Nanobody substitutions at the surface of Mucilaginibacter YoeB

An arginine on a strand near the N terminus, charged among largely hydrophobic neighbours, was the most distinctive residue of the site. The target was the putative mRNA interferase YoeB from Mucilaginibacter, and the binder was a 120-residue nanobody. All structures and outcomes described here were predicted by models, and none was tested by experiment.

Target sequence: MEVIYRIIFYKEAQKDIEHWQKSGNKQAIKKISDIVEALQRNPYSKSPGDPEKLKYTDGYSRRIDRKNRITYEINDMAKEVIIFSMRGHYDDK

Starting nanobody: QVQLQESGGGLVQAGGSLRLSCAASGSTISDYVLGWYRQAPGKQRELVAHSLDDGRTNYADSVKGRFTISRDNAKNTVYLQMNSLKPEDTAVYYCNAFRIPPLFKQEDYWGQGTQVTVSS

Structure prediction before any mutation:
């Protein structure tokens, strides 16, 4: 029985949404949509986007494309996922 | 825009029951995930129950078997029946409606909350 998580887009993530919408990059937009849907259903799922736990925060990331990742945190008590950003890549792999 | 108004909170003795109502206006609730959340002072807000847009329901473990969420799309209202209340259920209860329509324009609406106080 699945619990649905609310998705909360933090201020920077809201700006990133506008960027992606204006970009016309249909492939990235579809990838972001697939990731967000997966986070709603099970934020601990293993796909899509090769989820990684971040070293310097309590958060996670998933890959949009070679240059861009979604970063987020999970609040299990409130059943919420907080998305902080959807552009850039601060972690070296 | 969806506006949500909770009612039915109050003071009740342990073991008692309350029924919360959340009336929605501005849009129909049939396409939304509806939820009840609660927050006690000094604590994080927590999920109590969801009613999904396809009719499925989910409950927090702490309330399972005691609380029942239901929706009436014709009345544009969601309910929370709370039975066998415990002092630990004391909190402000909030109604929530959310969905993510195309283009990631999140719709996330909250009521103002209703206080439930369970005395021992």
């Amino acid at each position: 029985m699945e619990v649905i998580y609310r998705i909360i887009f933090y201020k920077e993530a809201q700006k990133d949404i506008e960027h992606w919408q204006k970009s016309g990059n249909k492939q990235a937009i579809k990838k972001i949509s697939d990731i967000v849907e997966a986070l709603q259903r099970n934020p601990y799922s293993k796909s899509p986007g090769d989820p990684e736990k971040l070293k310097y925060t309590d958060g996670y990331s998933r890959r949009i494309d070679r240059k861009n990742r979604i970063t987020y945190e999970i609040n299990d008590m409130a059943k919420e996922v907080i998305i902080f950003s959807m552009r850039g890549h601060y972690d070296d792999k | 825009q969806v506006q949500l108004q909770e009612s039915g909170g109050g003071l009740v003795q342990a073991g008692g029951s309350l029924r919360l109502s959340c009336a929605a206006s501005g849009s129909t609730i049939s396409d939304y995930v509806l939820g009840w959340y609660r927050q006690a002072p000094g604590k994080q807000r927590e999920l109590v129950a969801h009613s999904l847009d396809d009719g499925r329901t989910n409950y927090a473990d702490s309330v399972k078997g005691r609380f029942t969420i239901s929706r009436d799309n014709a009345k544009n209202t969601v309910y929370l029946q709370m039975n066998s209340l415990k002092p630990e259920d004391t909190a402000v209860y909030y109604c929530n409606a959310f969905r993510i329509p195309p283009l990631f324009k999140q719709e996330d609406y909250w009521g103002q909350g209703t206080q439930v106080t369970v005395s021992s």

Residues were numbered sequentially along each chain, without an antibody numbering scheme. A script chose the substitutions, all in the binder, and each variant was compared with the parent sequence, meaning the best design up to that point.

With H50M in CDR2 and F98Y in CDR3, predicted engagement with the target intensified greatly. The starting nanobody could not be placed reliably, whereas this variant settled against the target's N-terminal segment. Binder M50 lay against target V3 and I4. Binder Y98 rested on target I4 and R6 and formed hydrogen bonds to Q40 and the backbone of I7. Flexible, nonpolar methionine plausibly suited the aliphatic patch, while tyrosine supplied a hydroxyl that phenylalanine lacks. Their contributions were not separated, and both were carried forward.

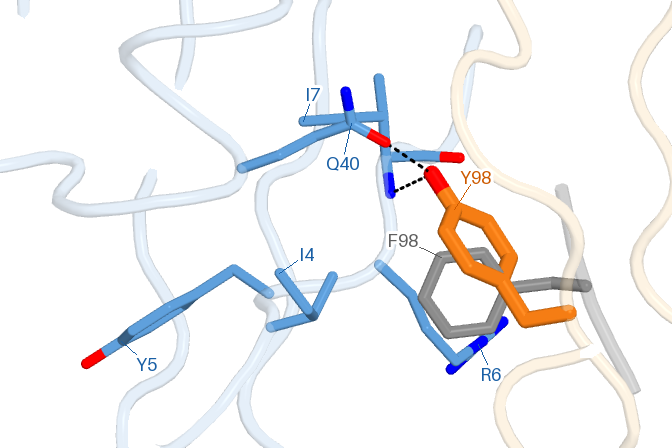
F98Y with target I4, Y5, R6, I7 and Q40, showing the old side chain in gray, the new one in orange and target residues in blue. In every panel, a dashed line is a polar contact in that particular model; the description keeps to bonds found in a majority of the models.

Setting L103N and D108T against the parent sequence gave a large predicted binding advantage to the parent. In CDR3, L103 had touched target F9 and I32, and D108 had formed a salt bridge with target R6. The variant had no dependable placement. It put an amide at a hydrophobic contact and removed the charge that complemented the arginine, and either could have been responsible. Neither was kept.

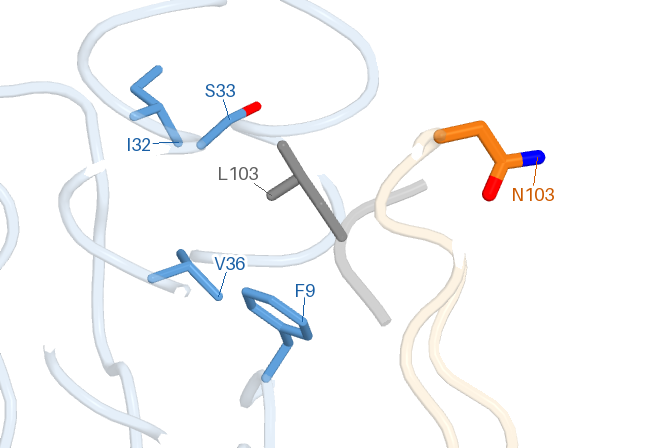
L103N, overlaid on the parent's pose, with target F9, I32, S33 and V36.

The L52R and Y98T variant was, all told, predicted to bind far more weakly. Binder L52 in CDR2 had leaned on target I4, and Y98 had linked the N-terminal segment to Q40 on a target helix. No convincing complex emerged. Threonine was probably too short to span that gap, and arginine brought charge to a nonpolar contact. The parent sequence stood.

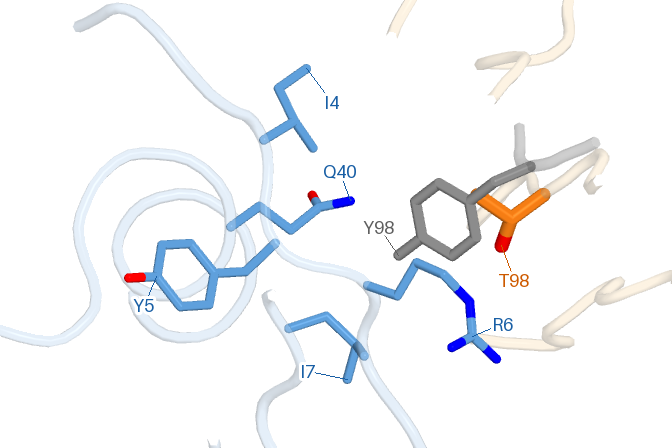
Y98T with target I4, Y5, R6, I7 and Q40.

Carrying I100Y and L103P in CDR3, the binder was expected to bind better than the parent sequence. Binder I100 had touched target I4, whereas Y100 reached F9, V36 and Q40. Position 103 moved from target F9 and I32 to I29, and binder Y98 gained packing against Q40. The broad ring may have covered the surface between strand and helix more fully, and proline may have stiffened the loop. The pair entered the parent sequence together.

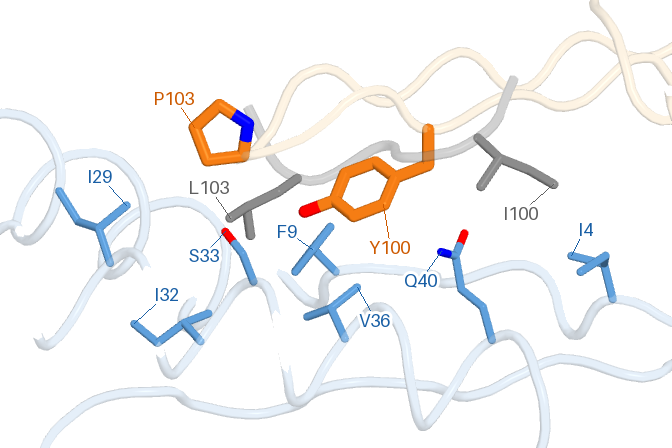
I100Y and L103P with target I4, F9, I29, I32, V36 and Q40.

Once Y100R was introduced, the modelled interaction weakened. The arginine kept contact with target V36, touched I7 and formed a hydrogen bond to Q40, but the packing against F9 and Q40 disappeared, as did that of binder Y98 against Q40. A new hydrogen bond apparently did not repay the loss of a ring on this mostly nonpolar surface. Y100 was retained.

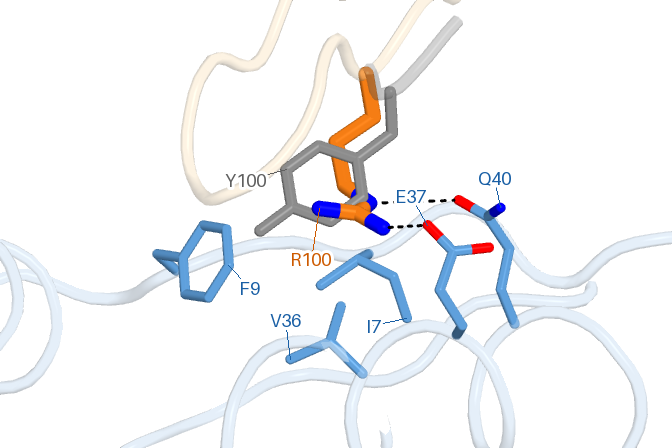
Y100R with target I7, F9, V36, E37 and Q40.

With L52D and D108G, predicted engagement with the target faded sharply. In the parent, binder L52 now lay against target E2, while D108 still paired with R6. The variant could not be positioned with confidence and was dropped. Aspartate may have been repelled by E2, and glycine could offer R6 no salt bridge, so both substitutions had a possible electrostatic cost.

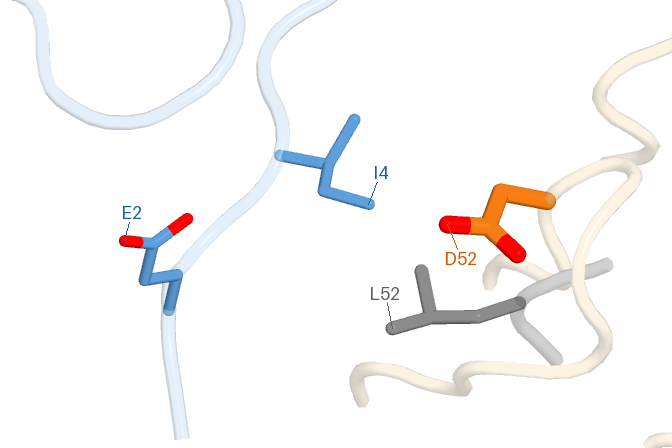
L52D with target E2 and I4.

Between the R56Q and Y98F variant and the parent sequence, computed binding strongly favored the parent. Binder R56 in CDR2 had rested against target E2, and Y98 had made hydrogen bonds to target Q40 and the I7 backbone. No reliable bound arrangement was found. Phenylalanine preserved the ring without its hydroxyl, a plausible cause, although this pair alone could not exclude an effect of R56Q. Both were discarded.

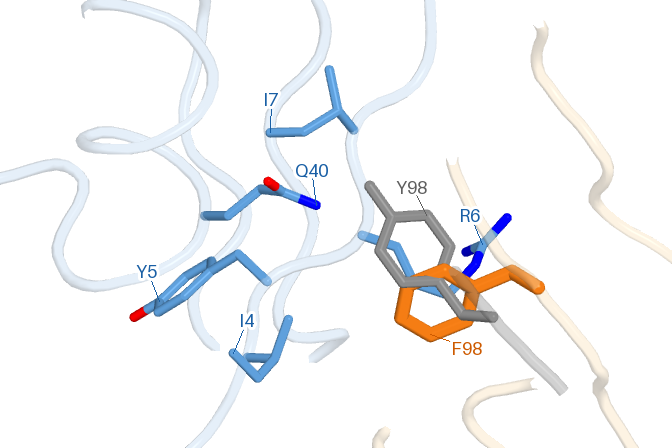
Y98F with target I4, Y5, R6, I7 and Q40.

Taken together, L52Y and F104H gave much weaker predicted binding. Binder L52 had contacted target E2, and F104 in CDR3 had sat among the target's helical residues I17, Q21, I29 and I32. The variant's position was uncertain. Smaller, more polar histidine may have suited that hydrophobic pocket poorly, or tyrosine may have crowded position 52. The parent sequence was unchanged.

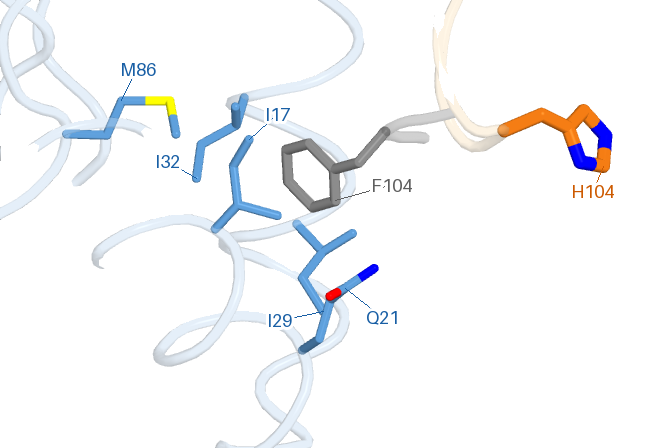
F104H, overlaid on the parent's pose, with target I17, Q21, I29, I32 and M86.

Bearing L52Y and Y98I, the binder was predicted to bind far worse than the parent sequence. It found no settled placement, so neither the contact of L52 with target E2 nor those of Y98 with I4, R6, I7 and Q40 had a clear replacement. An isoleucine side chain could not reproduce tyrosine's hydrogen bonds, but added bulk at position 52 remained another explanation. This variant was also set aside.

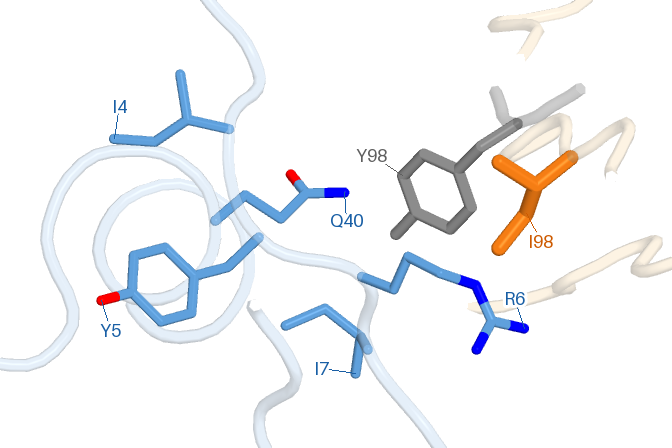
Y98I with target I4, Y5, R6, I7 and Q40.

Once Q106V was made in CDR3, the computed interaction strengthened. Glutamine had formed a hydrogen bond to the backbone of target I7 and touched F9, whereas valine gave up the bond and packed against both residues. Elsewhere, binder framework residue Y37 gained a hydrogen bond to target R6, binder N58 gained one to the M1 backbone, and binder Y100 met E37. A compact nonpolar side chain seemed to fit this face of the strand better, perhaps helping the surrounding interface settle. V106 was carried forward.

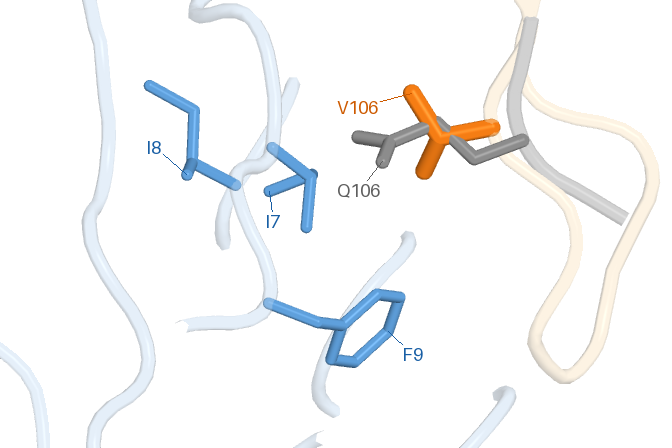
Q106V with target I7, I8 and F9.

For the Y98G and Y100F variant, modelled engagement fell away steeply. Glycine removed the entire side chain that had contacted target I4, R6, I7 and Q40, while phenylalanine took the hydroxyl from a ring lying on V36, E37 and Q40. No trustworthy complex resulted. Y98G was the more drastic chemical change, but its share of the loss was not isolated. Both tyrosines stayed.

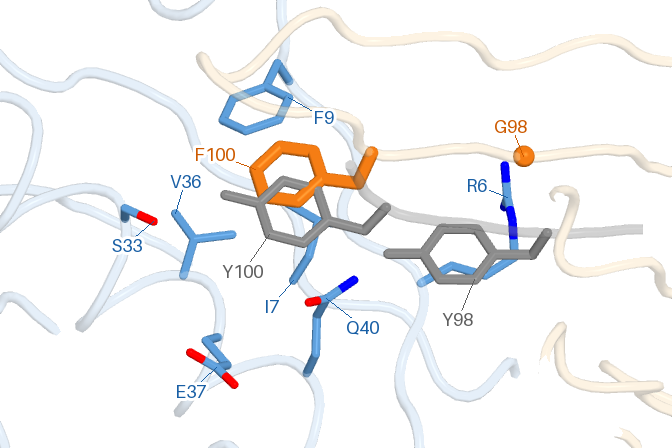
Y98G and Y100F with target R6, I7, F9, V36, E37 and Q40.

Comparing N58G in CDR2 with the parent sequence gave the predicted binding advantage to the variant. The hydrogen bond from asparagine to the backbone of target M1 gave way to one between the backbones of binder G58 and target E2. Binder V33, L47 and L52 also gained contacts with target I4, V3 and E2, respectively. Glycine's small size and flexibility probably let the target's N terminus lie closer. This variant became the parent sequence.

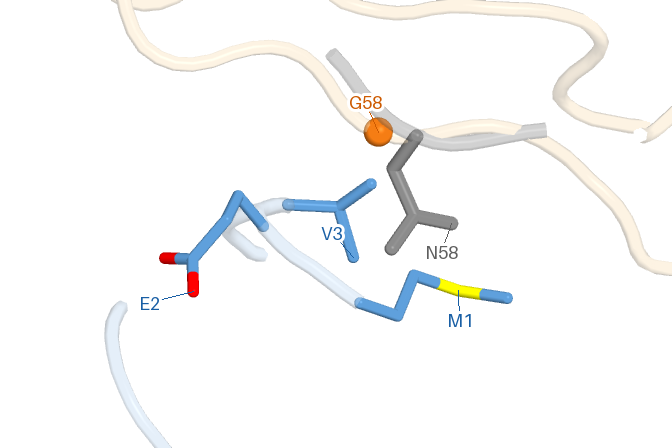
N58G with target M1, E2 and V3.

Overall, the Y98L variant was expected to bind the target far more weakly. Leucine still lay against target I4 and R6 but lost the packing with Q40 and the hydrogen bonds to Q40 and I7. Binder Y100 shifted from target V36 toward I4 and the Y5 backbone, Y37 traded its hydrogen bond to R6 for simple contact, and F104 left target W20. This single substitution, which was not kept, suggested that nonpolar contact alone was insufficient at position 98.

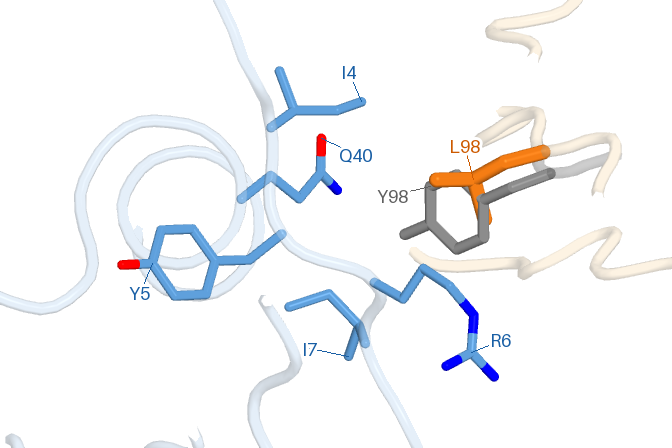
Y98L with target I4, Y5, R6, I7 and Q40.

Carrying Y98H, the binder was modelled as binding much worse than the parent sequence. Of tyrosine's target partners, histidine retained only R6. Binder Y100 left target V36 and took up the hydrogen bond to the I7 backbone, while binder L52 and R56 lost their packing against E2. Although aromatic and able to form hydrogen bonds, histidine probably lacked the necessary reach. The parent kept Y98.

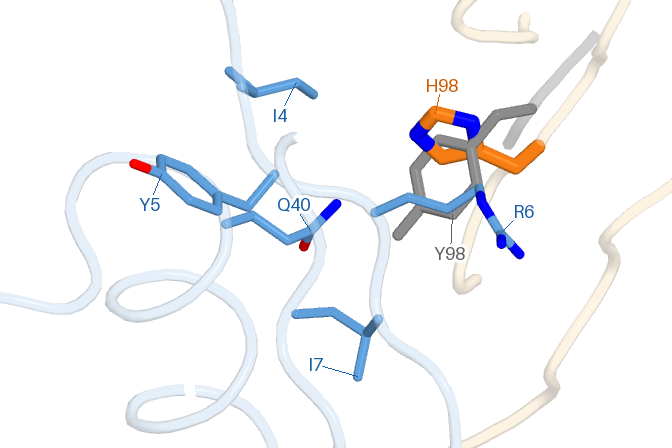
Y98H with target I4, Y5, R6, I7 and Q40.

When Y98N was introduced, the predicted interaction weakened greatly. Asparagine only grazed target I4 and R6 and made neither of tyrosine's hydrogen bonds. Binder Y100 again moved from target V36 to I7, Y37 lost its bond to R6, and F104 lost contact with target M86. Polarity without length or a broad packing surface appeared inadequate, and the substitution was dropped.

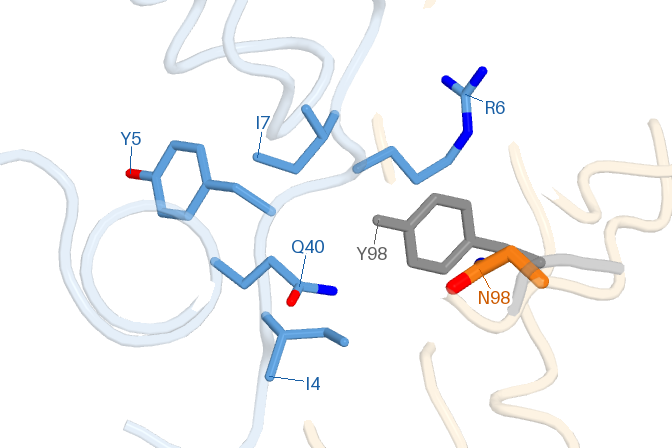
Y98N with target I4, Y5, R6, I7 and Q40.

With V33S in CDR1, predicted engagement remained about steady. Valine had packed against target I4, which the smaller, polar serine scarcely reached. That contact seemed dispensable, perhaps because binder M50 and Y98 also covered I4. With no clear gain, V33 stayed in the parent sequence.

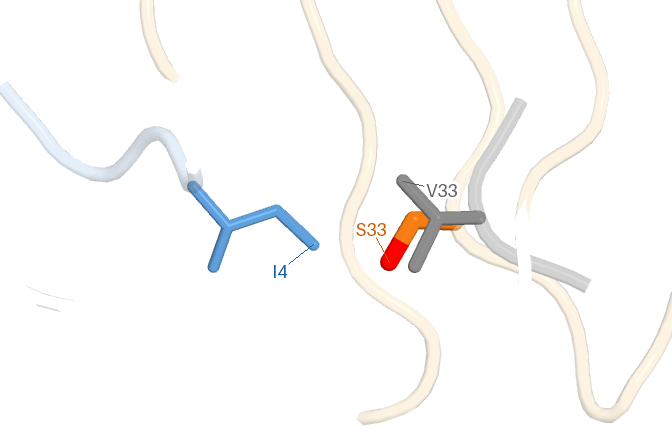
V33S with target I4.

R56E against the parent sequence was roughly a tie in computed binding. Binder R56 had both touched target E2 and formed a salt bridge with it. Glutamate kept the contact but put like charges close together, so the contacts did not explain the tie. Solvent exposure or mobility at the target's terminus may have softened the penalty. R56 was retained, and the tolerance here pointed to Y98F as the likelier cause of the earlier loss with R56Q and Y98F.

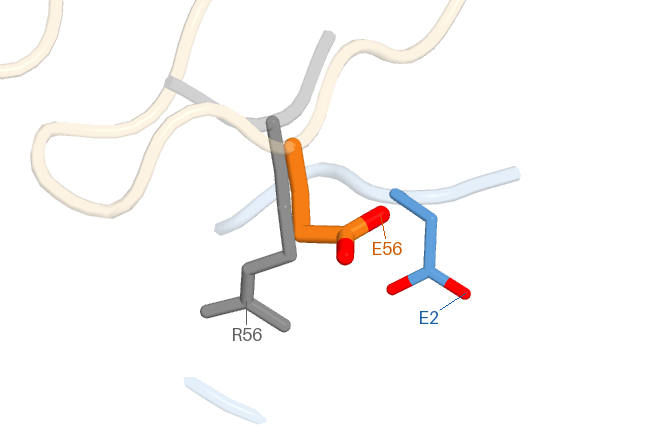
R56E with target E2.

The F104Y variant was, on balance, predicted to bind more weakly. Binder F104 had nestled among target I17, W20, Q21, I29, I32 and M86, whereas tyrosine touched only I17 and Q21. The hydroxyl probably made the ring too long or too polar to sit fully in this pocket. The substitution was not kept.

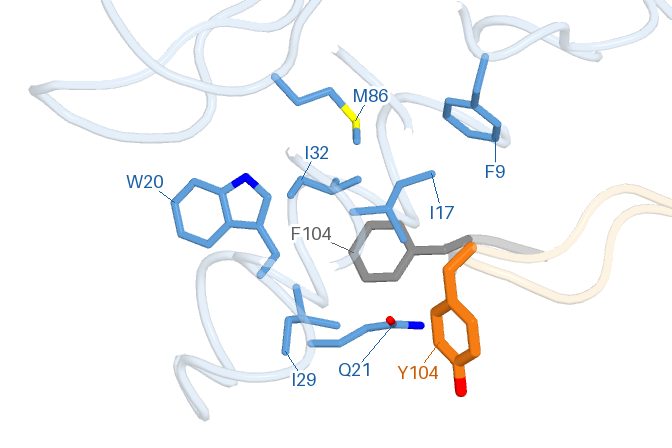
F104Y with target I17, W20, Q21, I29, I32 and M86.

The best design overall carried H50M, N58G, F98Y, I100Y, L103P and Q106V. It had a confidently modelled interface and was predicted to bind far better than the starting nanobody.

Final sequence: QVQLQESGGGLVQAGGSLRLSCAASGSTISDYVLGWYRQAPGKQRELVAMSLDDGRTGYADSVKGRFTISRDNAKNTVYLQMNSLKPEDTAVYYCNAYRYPPPFKVEDYWGQGTQVTVSS

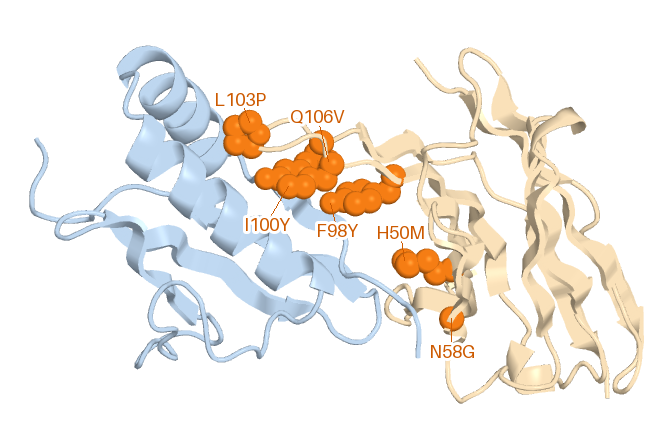
The whole final complex, with the target in pale blue, the binder in pale orange and side chains that differ from the start as orange spheres.

The predictions favored a binder whose CDR3 covered the target's N-terminal strand and adjoining helices. The clearest preference was for tyrosine at binder position 98, which packed against target I4 and R6 while reaching hydrogen-bond partners at I7 and Q40. Single substitutions also favored tyrosine over arginine at 100 beside target V36 and Q40, phenylalanine over tyrosine at 104 in the hydrophobic pocket, valine over glutamine at 106 beside target F9, and glycine over asparagine at 58 for backbone pairing with target E2. Binder M50 on target V3 and I4, P103 on I29, L52 on E2 and I4, and acidic D108 opposite R6 were supported only by paired substitutions, while binder positions 33 and 56 tolerated the single changes tried. The predictions argued against replacing Y98, adding polarity at 104 or putting arginine at 100 and, less certainly, against charge or bulk at 52 and removal of the acid facing target R6.